Engineer: The target is the E9imm peptide from Alphaproteobacteria: MAVEKNKELAISLINELRSGCCPDERQEEIASILDKLLPDSNYWDYLIDHVPELSAEEVVERAFDSKPIIL

The starting antibody Fv, numbered sequentially along each chain, is: VH: EVQLVESGGGVVQPGGSLRLSCVASGFTFSSYSFNWVRQAPGKGLEWVAFVNYDGSRQYYAESVRGRFTISRDDSKNTVFLQMDSLRPEDTAIYYCAKDLPSYGPGTYRGRFDHWGQGTLVTVSS VL: QSALTQPASVSGSPGQSITISCTGTSSKISRFNYVSWYRQHPGEAPKAIIFDNSKRPSGISNRFSGSKFGNTASLTISGLQAEDEADYYCAAPSLLYTALFGGGTKVTVL

Analyst: All structures and binding changes here are computed predictions, unconfirmed by measurement.

Engineer: What do light L95E and L96Y do in CDR-L3? Both leucines make backbone hydrogen bonds to target Q27; the first also contacts target A31 and W44, the second L17 and R18.

Analyst: Predicted affinity decreases sharply. No reliable pose emerges, but charge or extra bulk may suit this largely hydrophobic patch poorly.

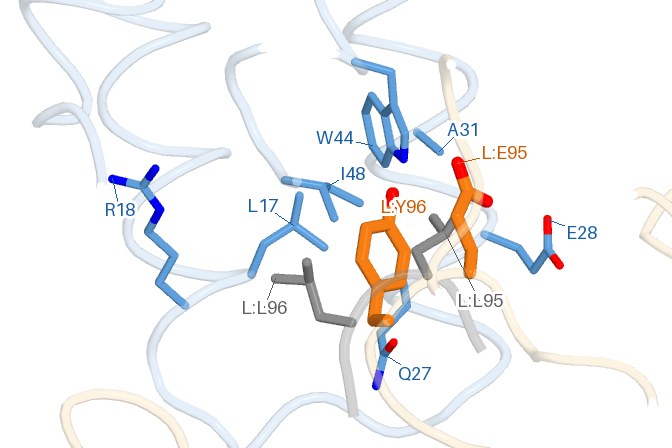
Light L95E and L96Y near target L17, Q27 and W44, with old side chains gray, new ones orange and target residues blue. Only one of the repeated predictions is pictured each time, with dashes for its possible hydrogen bonds; some don't hold up in repeat predictions, and the text doesn't count them.

Engineer: And light S27K with L96D? The serine hydrogen-bonds to target E28, and the leucine rests against target L17 and R18.

Analyst: Computed binding goes down. The pose is uncertain, so a penalty for burying aspartate is only a guess.

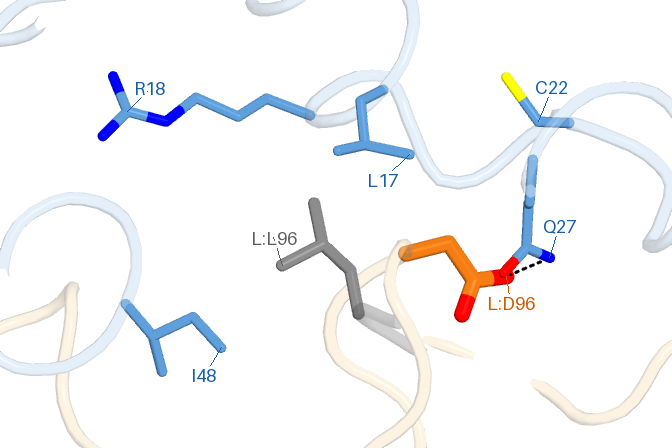
Light L96D near target L17, R18 and Q27.

Engineer: What about heavy Y103E and P105G with light L95V? The tyrosine grazes target D49 and V51, the proline meets E53, and the leucine contacts Q27, A31 and W44.

Analyst: This mutant outperforms the start in silico and becomes the current lead. The pose shifts: light V95 nestles against target L17, Q27, E28 and A31, while heavy E103 and G105 make little or no contact. Heavy R109 gains a salt bridge to target D45, though CDR-L1 loses polar bonds to target D24 and E28. Smaller residues may allow better seating, but no edit is isolated.

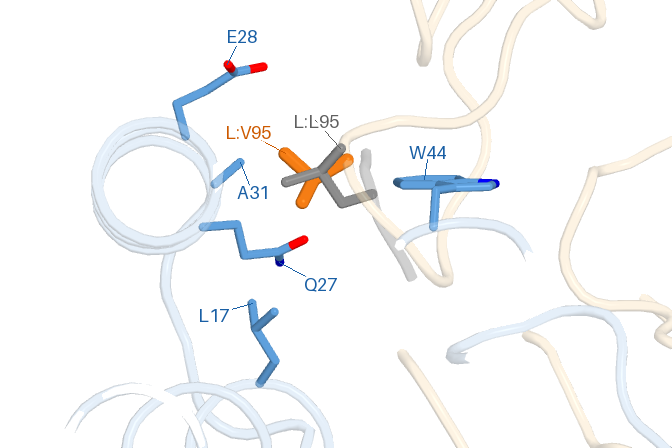
Light L95V among target L17, Q27, E28 and A31.

Engineer: How do heavy R57Q and light L96M fare? The arginine bonds to target E53 and the R18 backbone; the leucine now sits among target L17, W44, L47 and I48.

Analyst: Computed binding goes far down. There is no dependable pose, though losing a salt bridge and reshaping a hydrophobic contact could both hurt.

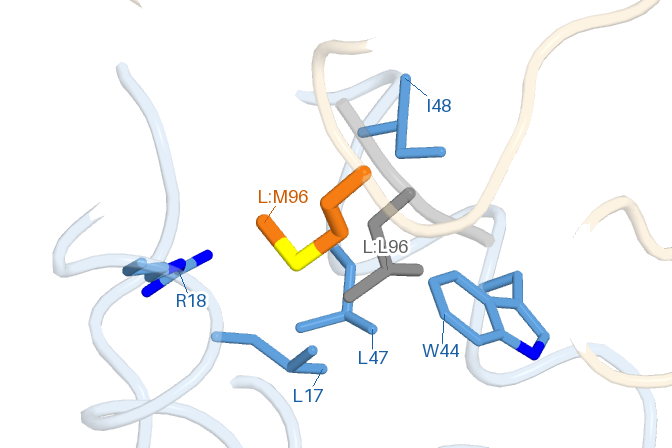
Light L96M beside target L17, W44, L47 and I48.

Engineer: Take heavy S102Q and R109H, in CDR-H3. The serine hydrogen-bonds to target D49, and the arginine pairs with target D45 and D49.

Analyst: Predicted affinity decreases. Both replacements hydrogen-bond to target D49, but the salt bridges disappear. Mostly neutral histidine may match this acidic patch less well.

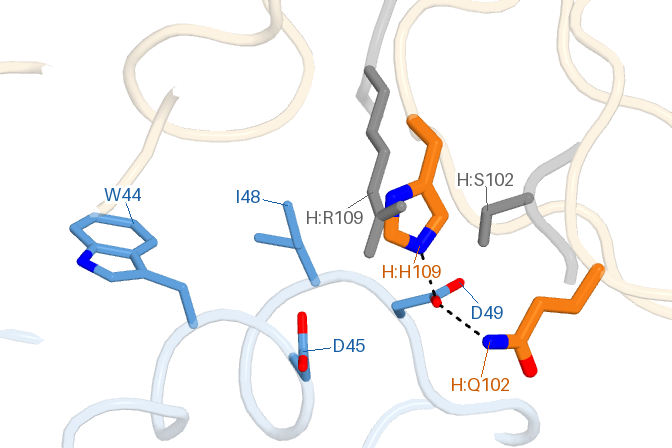
Heavy S102Q and R109H near target D45 and D49.

Engineer: What of heavy Y53I and light S94G? The tyrosine lies against target V51, and the serine brushes target Q27.

Analyst: Computed binding goes up, making this the current lead. The isoleucine only skims target V51, the glycine has no stable contact, and heavy E62 moves from target P23 to D24. These contacts don't explain the gain.

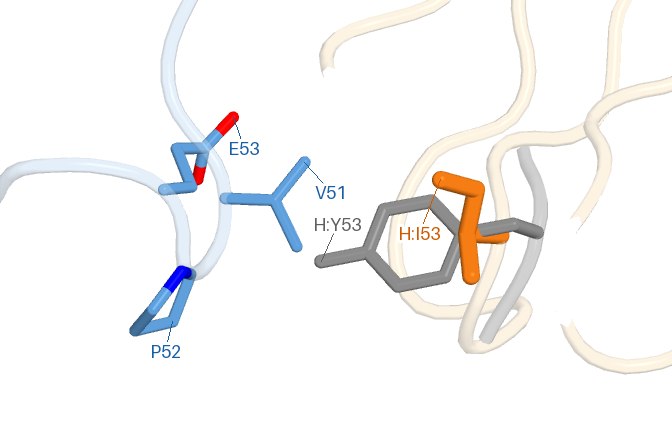
Heavy Y53I beside target V51, P52 and E53.

Engineer: And heavy G105L with light Y97F? The glycine grazes target D49 and V51; the tyrosine contacts target I48 and hydrogen-bonds to E53.

Analyst: The mutant underperforms badly in silico. Phenylalanine keeps target I48 but lacks the hydroxyl for E53, and leucine just reaches target H50. The lost bond or a less flexible heavy loop could be responsible.

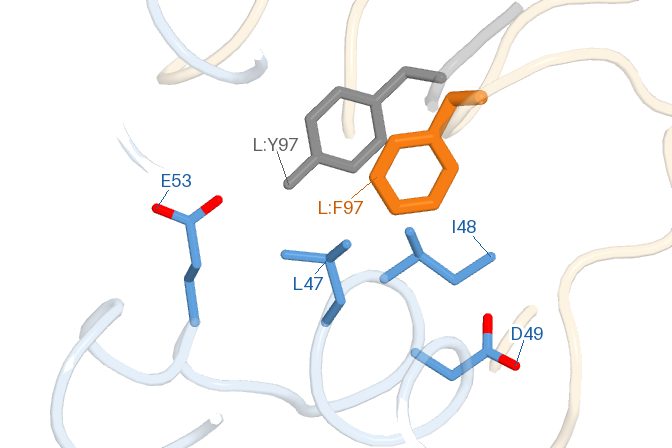
Light Y97F near target I48 and E53.

Engineer: Consider heavy Y108N and R109K with light I29Y. The old residues respectively contact target I48, pair with D45 and D49, and brush E28.

Analyst: Predicted affinity decreases. Lysine keeps the bridge to target D49 alone, and the other two lose contact. Leaving target I48 without its aromatic partner may contribute.

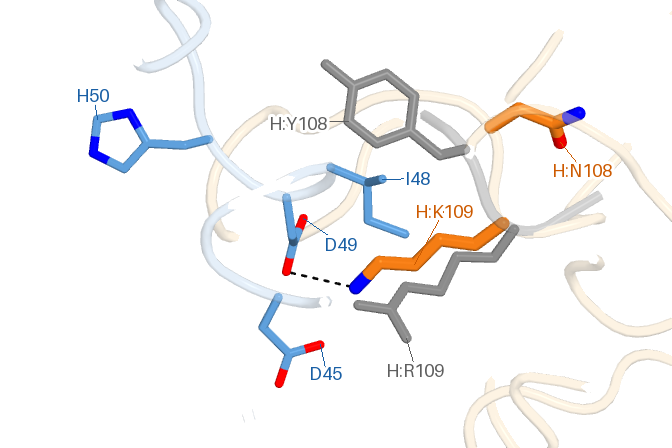
Heavy Y108N and R109K near target D45, I48 and D49.

Engineer: What happens with heavy Y59F and light Y97I? The heavy tyrosine touches target G20 and bonds to the R18 backbone; the light one engages target I48 and E53.

Analyst: Computed binding goes down steeply, with no trustworthy pose. Both edits remove hydrogen-bonding hydroxyls, a plausible cause.

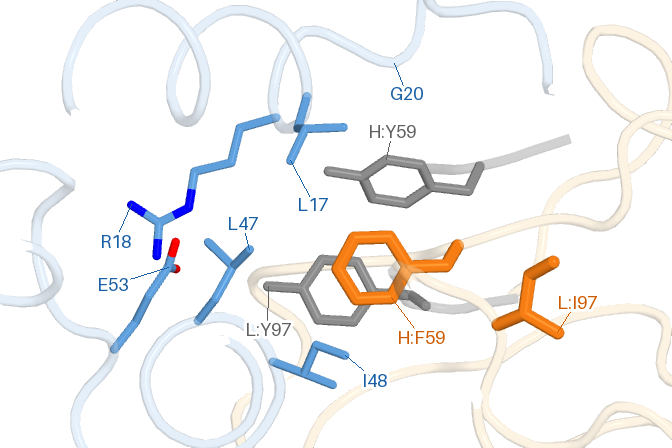
Heavy Y59F and light Y97I with target R18, G20, I48 and E53.

Engineer: How about heavy G104S and light Y97R? The glycine skims target D49, H50 and V51, while the tyrosine holds target I48 and E53.

Analyst: Predicted affinity decreases greatly. The pose shifts, arginine only grazes target I48 and D49, and serine has no lasting contact. Heavy Y59 also loses target R18 and G20, suggesting that light Y97 or the flexible glycine helps position the wider interface.

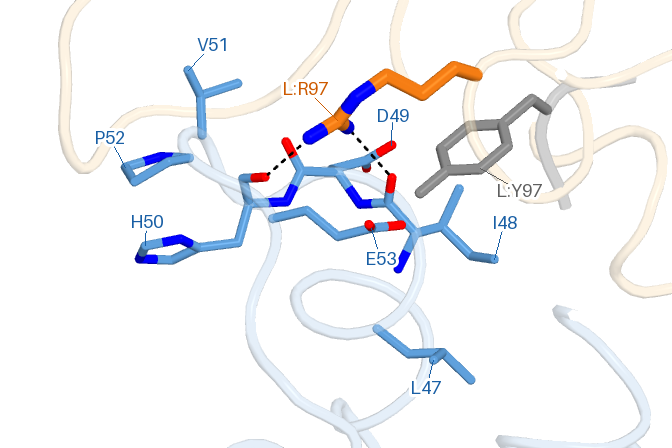
Light Y97R near target I48, D49 and E53.

Engineer: And heavy S102Y and G106S with light R31V? Both heavy residues hydrogen-bond to target D49; the arginine pairs with target D35 and leans on W44.

Analyst: In silico, it underperforms by a wide margin. Those hydrogen bonds and the salt bridge vanish, leaving faint contacts, and light V95 loses its backbone bond to target W44. The losses probably add up.

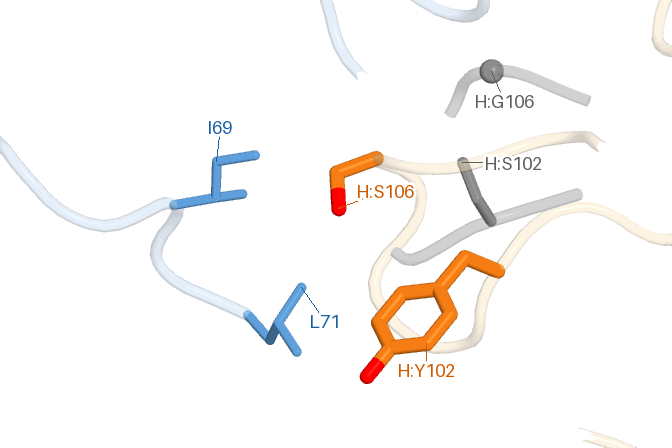
Heavy G106S and S102Y, with the old binder laid onto the new pose and target I69 and L71 drawn.

Engineer: What do heavy G105A and R109E do? The glycine brushes target D49 and V51, and the arginine bridges target D45 and D49.

Analyst: Computed binding goes down. Alanine grazes target D49, while glutamate finds no stable partner, plausibly repelled by the two aspartates.

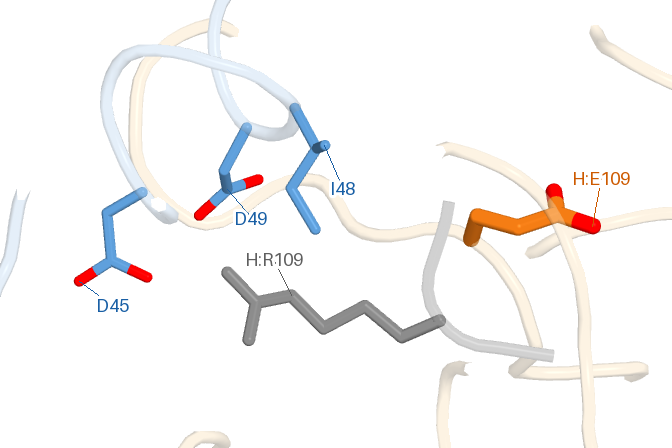
Heavy R109E near target D45, I48 and D49.

Engineer: And heavy G105D with light I29Y? The glycine lightly contacts target D49 and V51, the isoleucine target E28.

Analyst: Predicted affinity decreases markedly, and the pose is unresolved. Aspartate may repel target D49, or tyrosine may crowd CDR-L1.

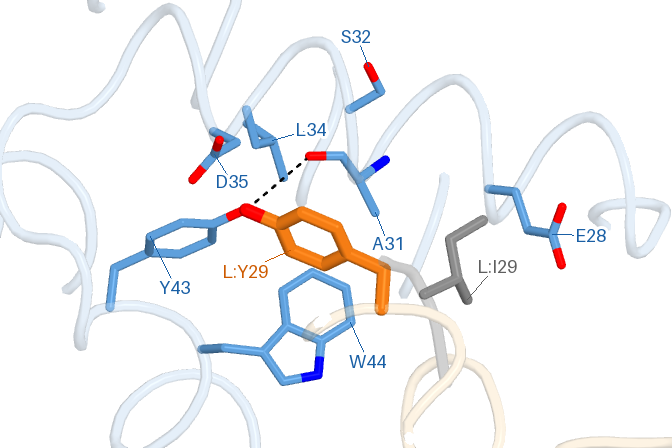
Light I29Y near target E28, A31 and D35.

Engineer: What about heavy I53Y and light T98D? The isoleucine skims target V51, and the threonine has no regular target partner.

Analyst: Predicted affinity increases greatly, and this becomes the current lead. The restored tyrosine lies against target V51 and hydrogen-bonds to the E53 backbone, while the aspartate brushes target Q27. Heavy Y59 trades target R18 for the L17 backbone and Q27. That rearrangement may help, but neither edit can take sole credit.

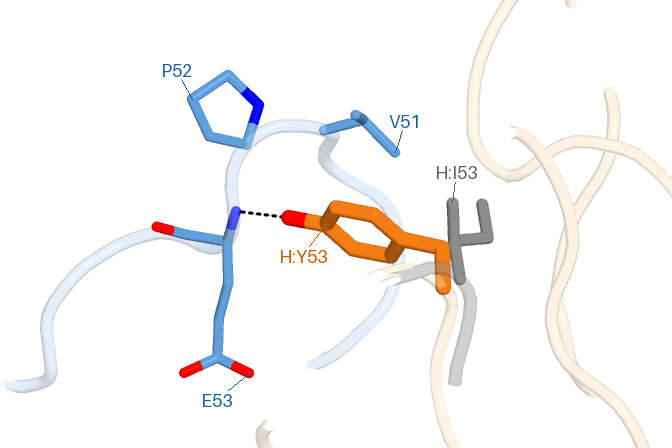
Heavy I53Y beside target V51, P52 and E53.

Engineer: How do heavy D99E and R109K fare? The aspartate has no stable target contact; the arginine now touches target W44 and I48 and pairs with D45.

Analyst: Computed binding is essentially unchanged, so the current lead stays. Neither replacement holds the target, suggesting that the arginine's contacts are dispensable in this setting.

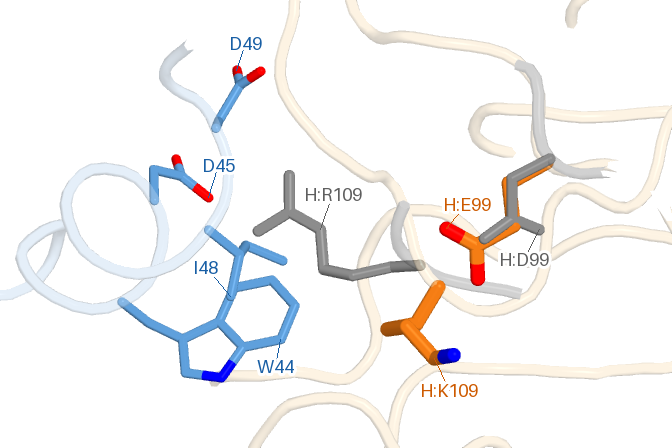
Heavy D99E and R109K with target W44, D45 and I48.

Engineer: And heavy D99E with light N53V, in CDR-L2? Neither old residue consistently touches the target.

Analyst: This mutant underperforms in silico. The replacements make no firm contact either, so the interface offers no explanation.

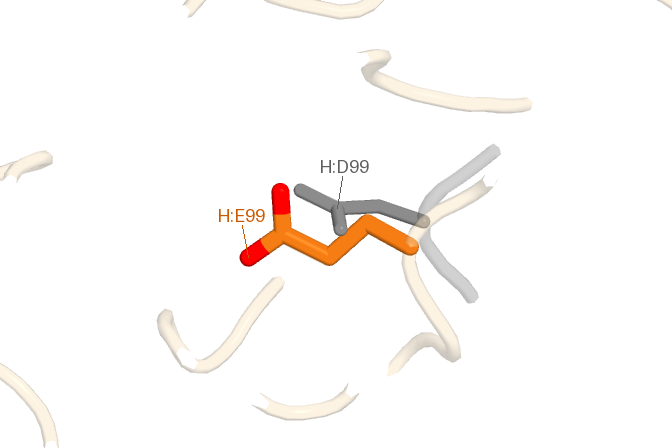
Heavy D99E, with no target residue close enough to draw.

Engineer: Which design is best overall?

Analyst: The current lead, whose predicted affinity is far above the start's and whose modelled interface is confident. It carries heavy Y103E and P105G and light S94G, L95V and T98D: VH: EVQLVESGGGVVQPGGSLRLSCVASGFTFSSYSFNWVRQAPGKGLEWVAFVNYDGSRQYYAESVRGRFTISRDDSKNTVFLQMDSLRPEDTAIYYCAKDLPSEGGGTYRGRFDHWGQGTLVTVSS VL: QSALTQPASVSGSPGQSITISCTGTSSKISRFNYVSWYRQHPGEAPKAIIFDNSKRPSGISNRFSGSKFGNTASLTISGLQAEDEADYYCAAPGVLYDALFGGGTKVTVL

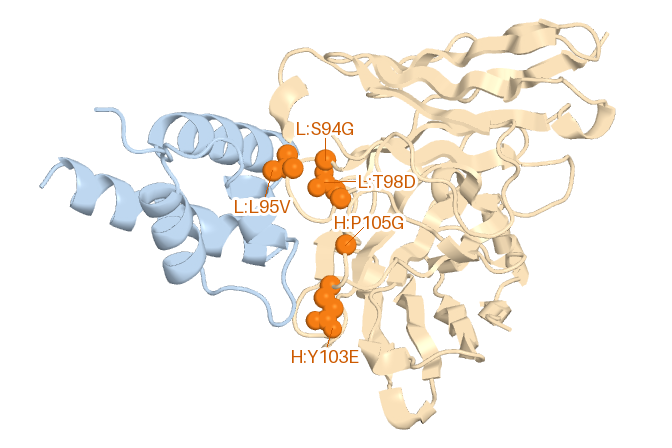
The final complex, target pale blue and binder pale orange, with side chains that differ from the start as orange spheres.

Engineer: What does this target want from a binder?

Analyst: The predictions favor branched hydrophobic residues, light V95 and L96, against target L17, A31, L47 and I48. Around them, tyrosines combine packing with hydrogen bonds: light Y97 at target I48 and E53, light Y34 at target W44 and D45, heavy Y53 at target V51 and E53, and heavy Y59 at target L17 and Q27.

Arginines answer the acidic surface: light R31 meets target D35, while heavy R57, R65 and R109 meet target E53, D24 and D45, though lysine can be tolerated at heavy 109. The predictions also favor keeping glycines at heavy 104 to 106, and disfavor acids at light 95 and 96 or heavy 105 and 109, or replacing light Y97. Every mutant combines edits, so each single-position preference remains an inference.